# A nanobody against an Actinomycetota DUF721 domain-containing protein

The target, a DUF721 domain-containing protein: MTPWQPDPPPDPGPRRLDESLDRLARGIGGPSATALGGVFTRWAEVVGEQVAAHATPLSLASGKLVVSVDHPTWATELRYLQSVVLGRLDEAVGQGVVRSLEVRVRPR

The starting nanobody, numbered sequentially along its chain: QVQLQESGGGLVQAGSSLRLACAATGSVSSIRSTGWYRQAPGKQRGMVAIIYRFGLTNYADSVKGRFTISRDNAKNTVYLQMNSLKPEDTATYYCHATAPIDPENPEDQIDYWGQGTQVTVSS

Here is the predicted structure of the unmutated complex.
Amino acid sequence: MTPWQPDPPPDPGPRRLDESLDRLARGIGGPSATALGGVFTRWAEVVGEQVAAHATPLSLASGKLVVSVDHPTWATELRYLQSVVLGRLDEAVGQGVVRSLEVRVRPR
Amino acid sequence: QVQLQESGGGLVQAGSSLRLACAATGSVSSIRSTGWYRQAPGKQRGMVAIIYRFGLTNYADSVKGRFTISRDNAKNTVYLQMNSLKPEDTATYYCHATAPIDPENPEDQIDYWGQGTQVTVSS
Repeated sequence: MTPWQPDPPPDPGPRRLDESLDRLARGIGGPSATALGGVFTRWAEVVGEQVAAHATPLSLASGKLVVSVDHPTWATELRYLQSVVLGRLDEAVGQGVVRSLEVRVRPR
Repeated sequence: QVQLQESGGGLVQAGSSLRLACAATGSVSSIRSTGWYRQAPGKQRGMVAIIYRFGLTNYADSVKGRFTISRDNAKNTVYLQMNSLKPEDTATYYCHATAPIDPENPEDQIDYWGQGTQVTVSS
């Protein structure tokens, strides 16, 4: 349970990084926060511009990407596209980083 | 209840371009995806490019950056622009579309195929 921490010093030293730059030590959202940022940045590329206008990624935790849509029609579309979207997410943010998609309908 | 008609194939030299067209008729509003598959002699049919109903596209790695799929909704026609063609692109190209059998159960899809158009790329 390592809290968020700033970047390590410029001199990384040998193997003391625990690994991982202790992803947890760099912050609770270390690799997951970077991955979610990649999803936001490339969202229209991943799902297409029309879907992106109606669907917004909310969170990524334990491989589950939660996406909010503004109408049930877009939930149906995202579920139809799920395997393609997961494949494109593997390319965008790394293999296996997003393993499932949970779609929630939320009026604005 | 969807019919697909391909056109635009031919014989070209390596480095040239071709544009394939796939015109869809029938129950076209139900189509969820349209795309191109290709099959060379002795090989299995493989995906080349797909365009989905709301504009998302997907490409085989071997054609990324060279091929572009697009759709003209007024004509119900999907195009494959093939640039920088290589002899390895020689194949019969088939238009393919999917649509749901039952709108209330989108997981039940039916496949439609065109008759194919030959593309031959000589060195």

Every structure and effect on binding described here came from computation, not experiment.

## CDR2 and the flanking loops

The first trial put alanine in place of the binder's Phe54 and tryptophan in place of Gln109, and predicted binding fell. In the starting design, the initial reference, Phe54 in CDR2 lay against the target's Gln50, Trp74 and Glu77, and Gln109 in CDR3 against its Tyr80. The variant could not be placed reliably. Losing the ring or crowding Tyr80 could each have been responsible.

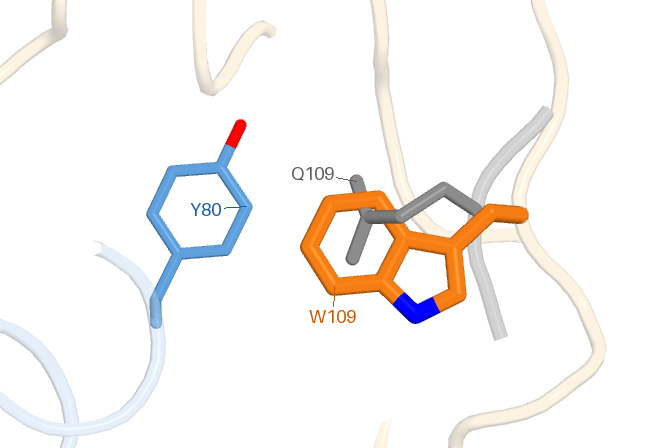
Tryptophan in place of Gln109 near Tyr80, overlaid on the reference pose, with the old side chain gray, the new one orange and target residues blue. The close-ups each come from a single predicted structure, whose polar contacts are dashed; the description keeps to bonds found in a majority of the models.

With tyrosine in place of Arg32 and glutamate in place of Leu56, modelled affinity dropped below the reference. Arg32 in CDR1 had formed a salt bridge with the target's Glu77 and leaned on Tyr80, while Leu56 nestled among target residues Val47, Leu81 and Arg88. No trustworthy pose emerged. Despite the nearby arginine, that largely greasy site was probably a poor home for a carboxylate.

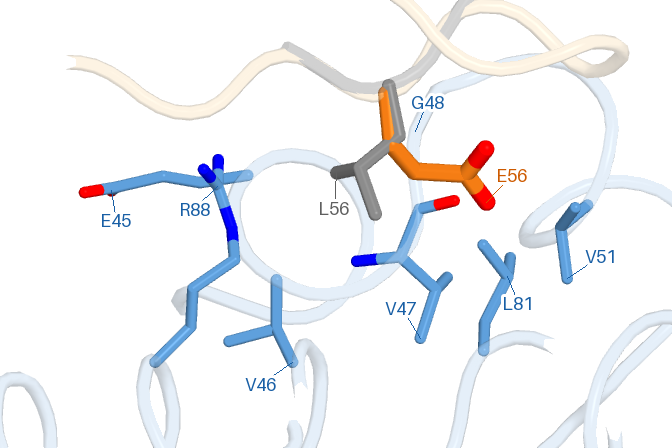
Glutamate in place of Leu56, overlaid on the reference pose near Val47, Leu81 and Arg88.

Isoleucine in place of Tyr52, with asparagine in place of Phe54, was computed to be unfavorable. Tyr52 had covered the target's Tyr80, Leu81 and Val84. Removing both rings presumably left too little nonpolar surface against that helix, and the binding mode became uncertain.

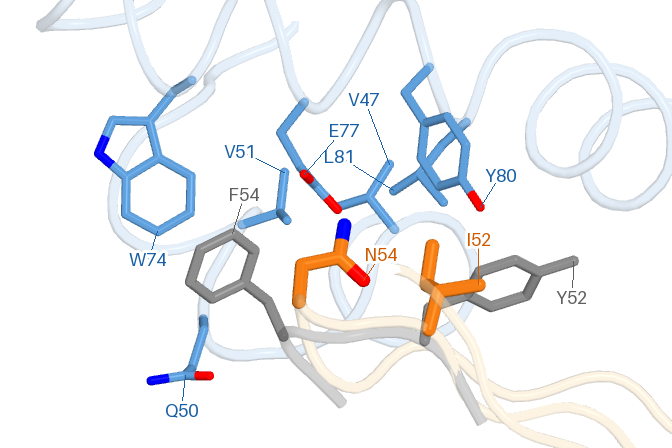
Isoleucine in place of Tyr52 and asparagine in place of Phe54, overlaid on the reference pose near Trp74, Tyr80 and Leu81.

Phenylalanine in place of Thr57 and leucine in place of Asn58 appeared to impair predicted binding. Thr57 had hydrogen-bonded through its backbone to the target's Arg88, and Asn58 only grazed Val84. A backbone bond can survive a side-chain swap, so the old contacts did not explain why no convincing pose was found.

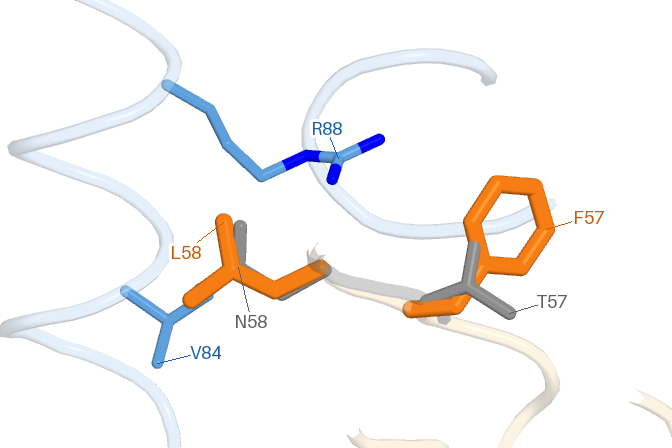
Phenylalanine in place of Thr57 and leucine in place of Asn58, overlaid on the reference pose beside Val84 and Arg88.

Leucine in place of Phe54, with glutamate in place of Gly55, came out behind the reference in the prediction, again without a dependable pose. Leucine stayed hydrophobic but lacked the flat face that had met the target's Trp74. Gly55 had no stable contact, though its flexibility may have helped the loop turn.

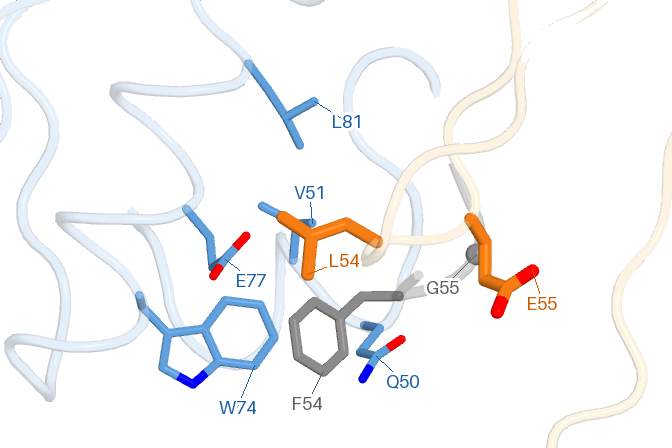
Leucine in place of Phe54 and glutamate in place of Gly55, with Gln50, Trp74 and Glu77.

## Around the target's Tyr80 and Leu81

Introducing glutamine in place of Arg32 and arginine in place of Gln109 raised predicted binding. The pose shifted, and position 32 gave up its salt bridge to the target's Glu77, yet both new side chains still rested on Tyr80. Long polar side chains can lay their methylenes on a ring while their tips stay solvated, which may have suited this spot. Neither swap could be credited alone, and both entered the new reference.

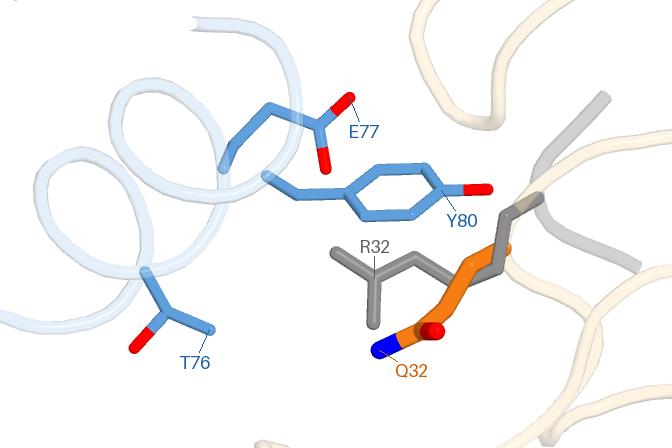
Glutamine in place of Arg32, with Thr76, Glu77 and Tyr80.

Modelled affinity fell sharply with tryptophan in place of Phe54 and phenylalanine in place of Leu56, and the nanobody had no clear placement. Both swaps added bulk to side chains already fitted against the target, near Trp74 and between Val47 and Leu81. Together with the earlier trials, this suggested that shape mattered here as well as hydrophobicity.

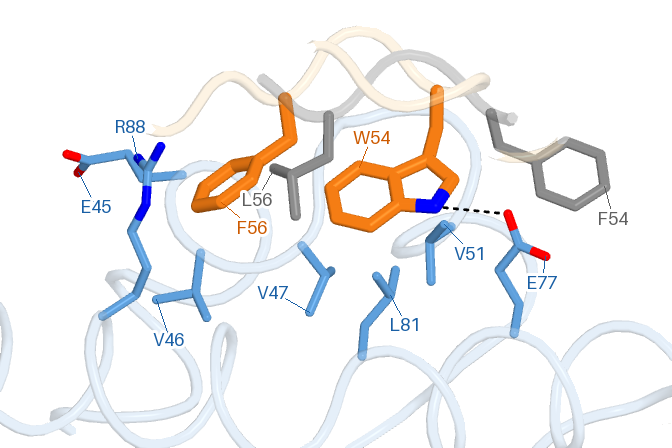
Tryptophan in place of Phe54 and phenylalanine in place of Leu56, with Val47, Glu77, Leu81 and Arg88.

Isoleucine in place of Gln32, with phenylalanine in place of Ser33, was unfavorable for predicted binding. Isoleucine kept contact with the target's Tyr80, but phenylalanine lost the serine's hydrogen bond and packing there and found no lasting partner. As the pose moved, the binder's Tyr52 also left Tyr80. Salt bridges gained from the binder's Arg53 to Glu77 and Lys64 to Glu91, and Leu56 reaching Val84, apparently did not compensate.

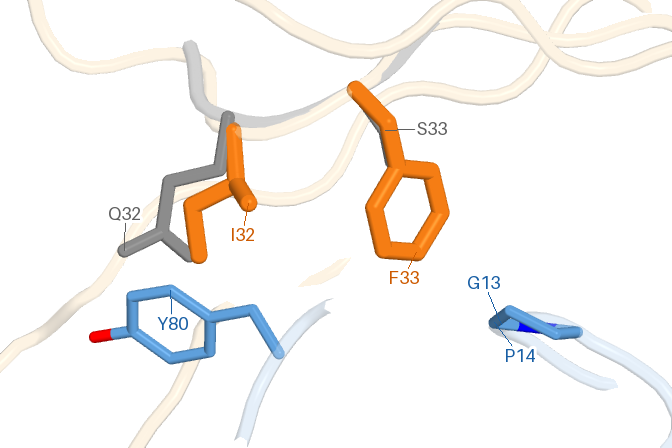
Isoleucine in place of Gln32 and phenylalanine in place of Ser33 near Gly13, Pro14 and Tyr80, with the old binder overlaid on the new pose.

Glutamate in place of Asn58 and tyrosine in place of Ile110 appeared to weaken modelled binding. Little changed locally: position 58 still brushed the target's Val84, and position 110 stayed free. The pose shifted, however. The binder's Gln32 gained a hydrogen bond to Glu77, Pro100 met Tyr80 and Pro106 met Arg79, while Tyr80 lost its hydrogen bond from Ser33 and its packing with Tyr52. Those losses, echoing the previous trial, may have outweighed the gains.

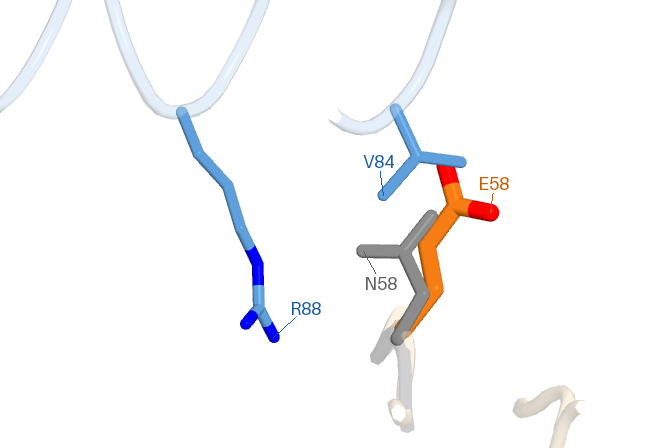
Glutamate in place of Asn58, with Val84 and Arg88.

Tyrosine in place of Ser33, with glycine in place of Arg53, was predicted to fall far behind the reference, and no credible pose remained. A large ring probably could not reproduce the serine's close hydrogen bond to the target's Tyr80. Arg53 had only skimmed Glu77, but glycine may also have loosened CDR2.

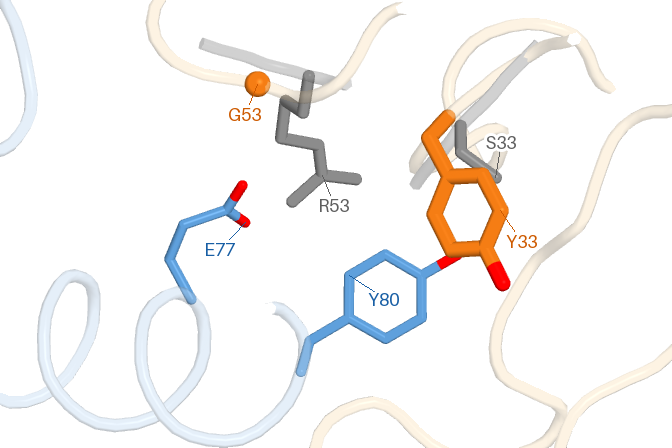
Tyrosine in place of Ser33 and glycine in place of Arg53, overlaid on the reference pose near Glu77 and Tyr80.

Introducing glutamate in place of Thr98 and valine in place of Pro106, both in CDR3, greatly raised predicted binding. Thr98 had hardly reached the target's Tyr80 in the reference, whereas the longer glutamate both hydrogen-bonded to it and packed against it. Valine lightly touched Thr76, where proline had made no steady contact. The glutamate offered the more obvious explanation, though it was not tested alone. This pair was carried forward into the reference.

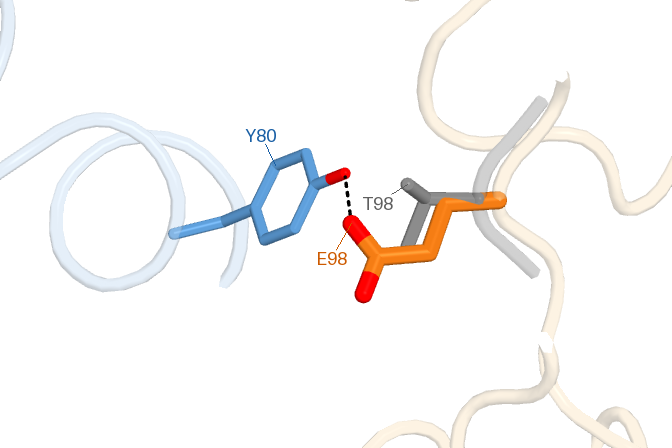
Glutamate in place of Thr98, with Tyr80.

## Along the target helix from Glu77 to Arg88

With leucine in place of Arg53 and aspartate in place of Glu104, computed affinity was much diminished and the pose was unresolved. Arg53 had only fleeting contact with the target's Glu77, and Glu104 had no steady partner, so direct contacts explained little. A positive charge near Glu77 may have helped at longer range.

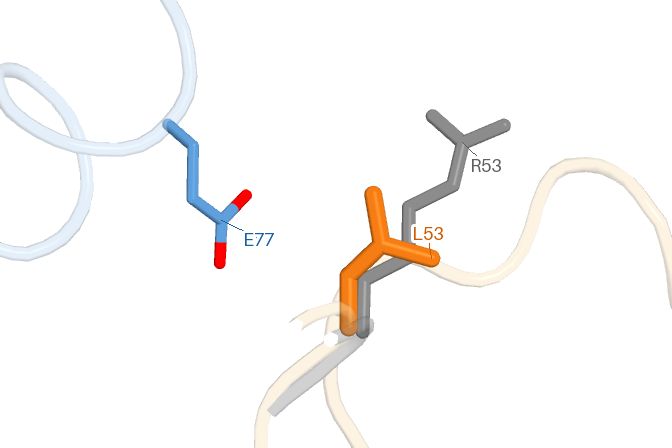
Leucine in place of Arg53, overlaid on the reference pose beside Glu77.

Glycine in place of Ser33, with aspartate in place of Glu98, was unfavorable in the model. Aspartate kept both the hydrogen bond and the packing with the target's Tyr80. Glycine hydrogen-bonded to Tyr80 through its backbone but lost the serine's packing. The shorter pair probably enclosed the ring less snugly.

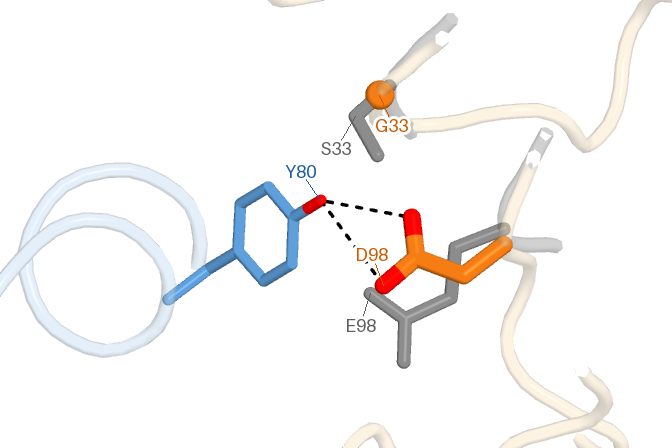
Aspartate in place of Glu98 and glycine in place of Ser33, with Tyr80.

Phenylalanine in place of Tyr52 and tyrosine in place of Thr57 appeared to impair predicted binding severely, leaving no reliable pose. Position 52 lost only a hydroxyl from the ring covering the target's Tyr80, Leu81 and Val84. Position 57 again took an aromatic, which might have disturbed its backbone bond to Arg88, but the two effects could not be separated.

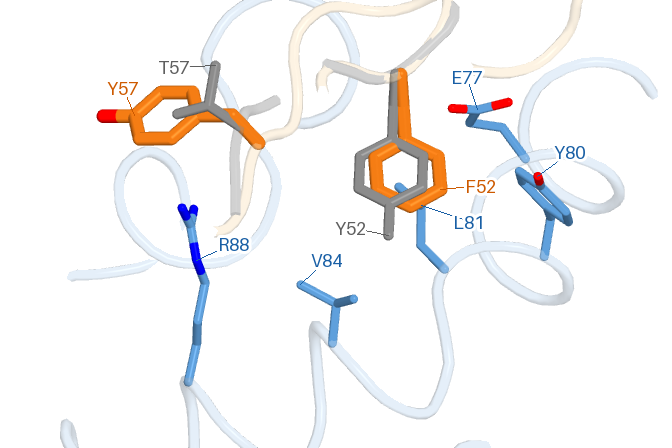
Phenylalanine in place of Tyr52 and tyrosine in place of Thr57, overlaid on the reference pose near Tyr80, Leu81, Val84 and Arg88.

Leucine in place of Arg53, now with glutamate in place of Asn58, came out far behind in the prediction and could not be positioned with confidence. Asn58 packed against the target's Val84 in this reference, so a charge there may have been costly. Still, every swap of Arg53 had accompanied a large drop, hinting that it mattered beyond its faint contact with Glu77.

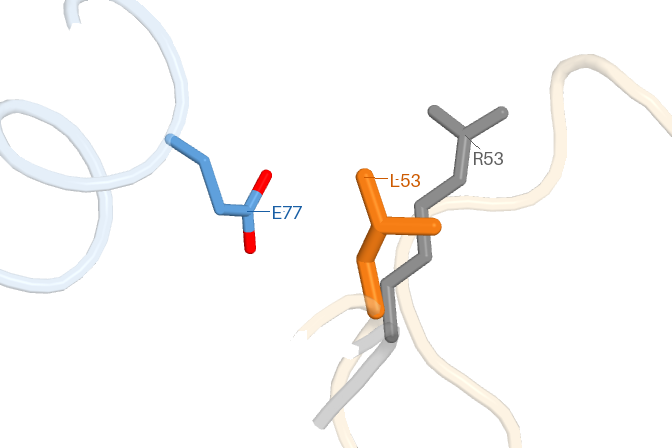
Leucine in place of Arg53, with Glu77.

Introducing arginine in place of Leu56 and leucine in place of Asn58 lowered predicted binding steeply, with no well-defined pose. Arginine brought a positive charge to the site formed by the target's Val47, Leu81 and Arg88, where burial and repulsion could both have hurt. Leucine replaced the asparagine resting on Val84, and its share was unclear.

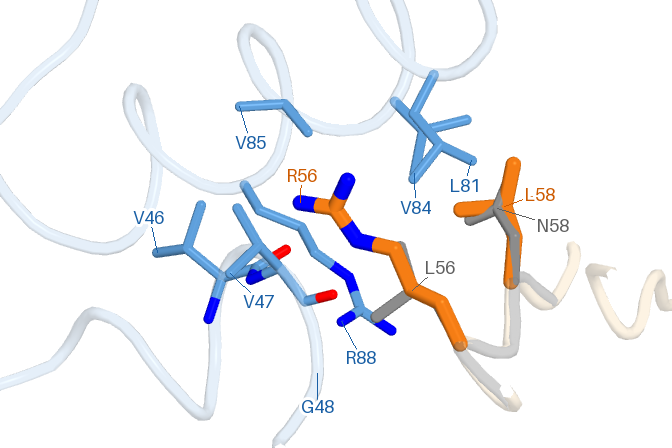
Arginine in place of Leu56 and leucine in place of Asn58, overlaid on the reference pose near Val47, Leu81, Val84 and Arg88.

## The interface as a whole

The best design came from the eleventh trial and carried Gln32, Glu98, Val106 and Arg109. It was predicted to bind far better than the start, with moderate confidence in the interface.

Its sequence: QVQLQESGGGLVQAGSSLRLACAATGSVSSIQSTGWYRQAPGKQRGMVAIIYRFGLTNYADSVKGRFTISRDNAKNTVYLQMNSLKPEDTATYYCHAEAPIDPENVEDRIDYWGQGTQVTVSS

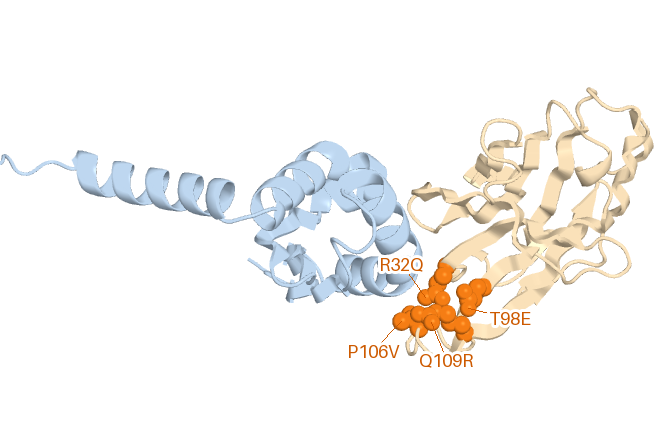
The final complex, with the target pale blue, the binder pale orange and side chains that differ from the start as orange spheres.

The predictions favored surrounding the target's Tyr80 with a small hydrogen-bonding serine at binder position 33, glutamate at 98, long polar side chains at 32 and 109, and tyrosine at 52, which also covered Leu81 and Val84. In CDR2 they favored phenylalanine at 54 against the target's Gln50, Thr73, Trp74 and Glu77, and leucine at 56 against Val47, Leu81 and Arg88. Around these, the preferred design kept Arg53 near Glu77, Thr57 with its backbone bond to Arg88, Asn58 on Val84, and the framework's Lys64 paired with Glu91.

Since all swaps came in pairs, single-position preferences remained inferences. The predictions disfavored aromatics at binder positions 33 and 57, charge or extra bulk at 56, resizing Phe54, removing Arg53, and gaining outlying contacts at the expense of the grip on the target's Tyr80.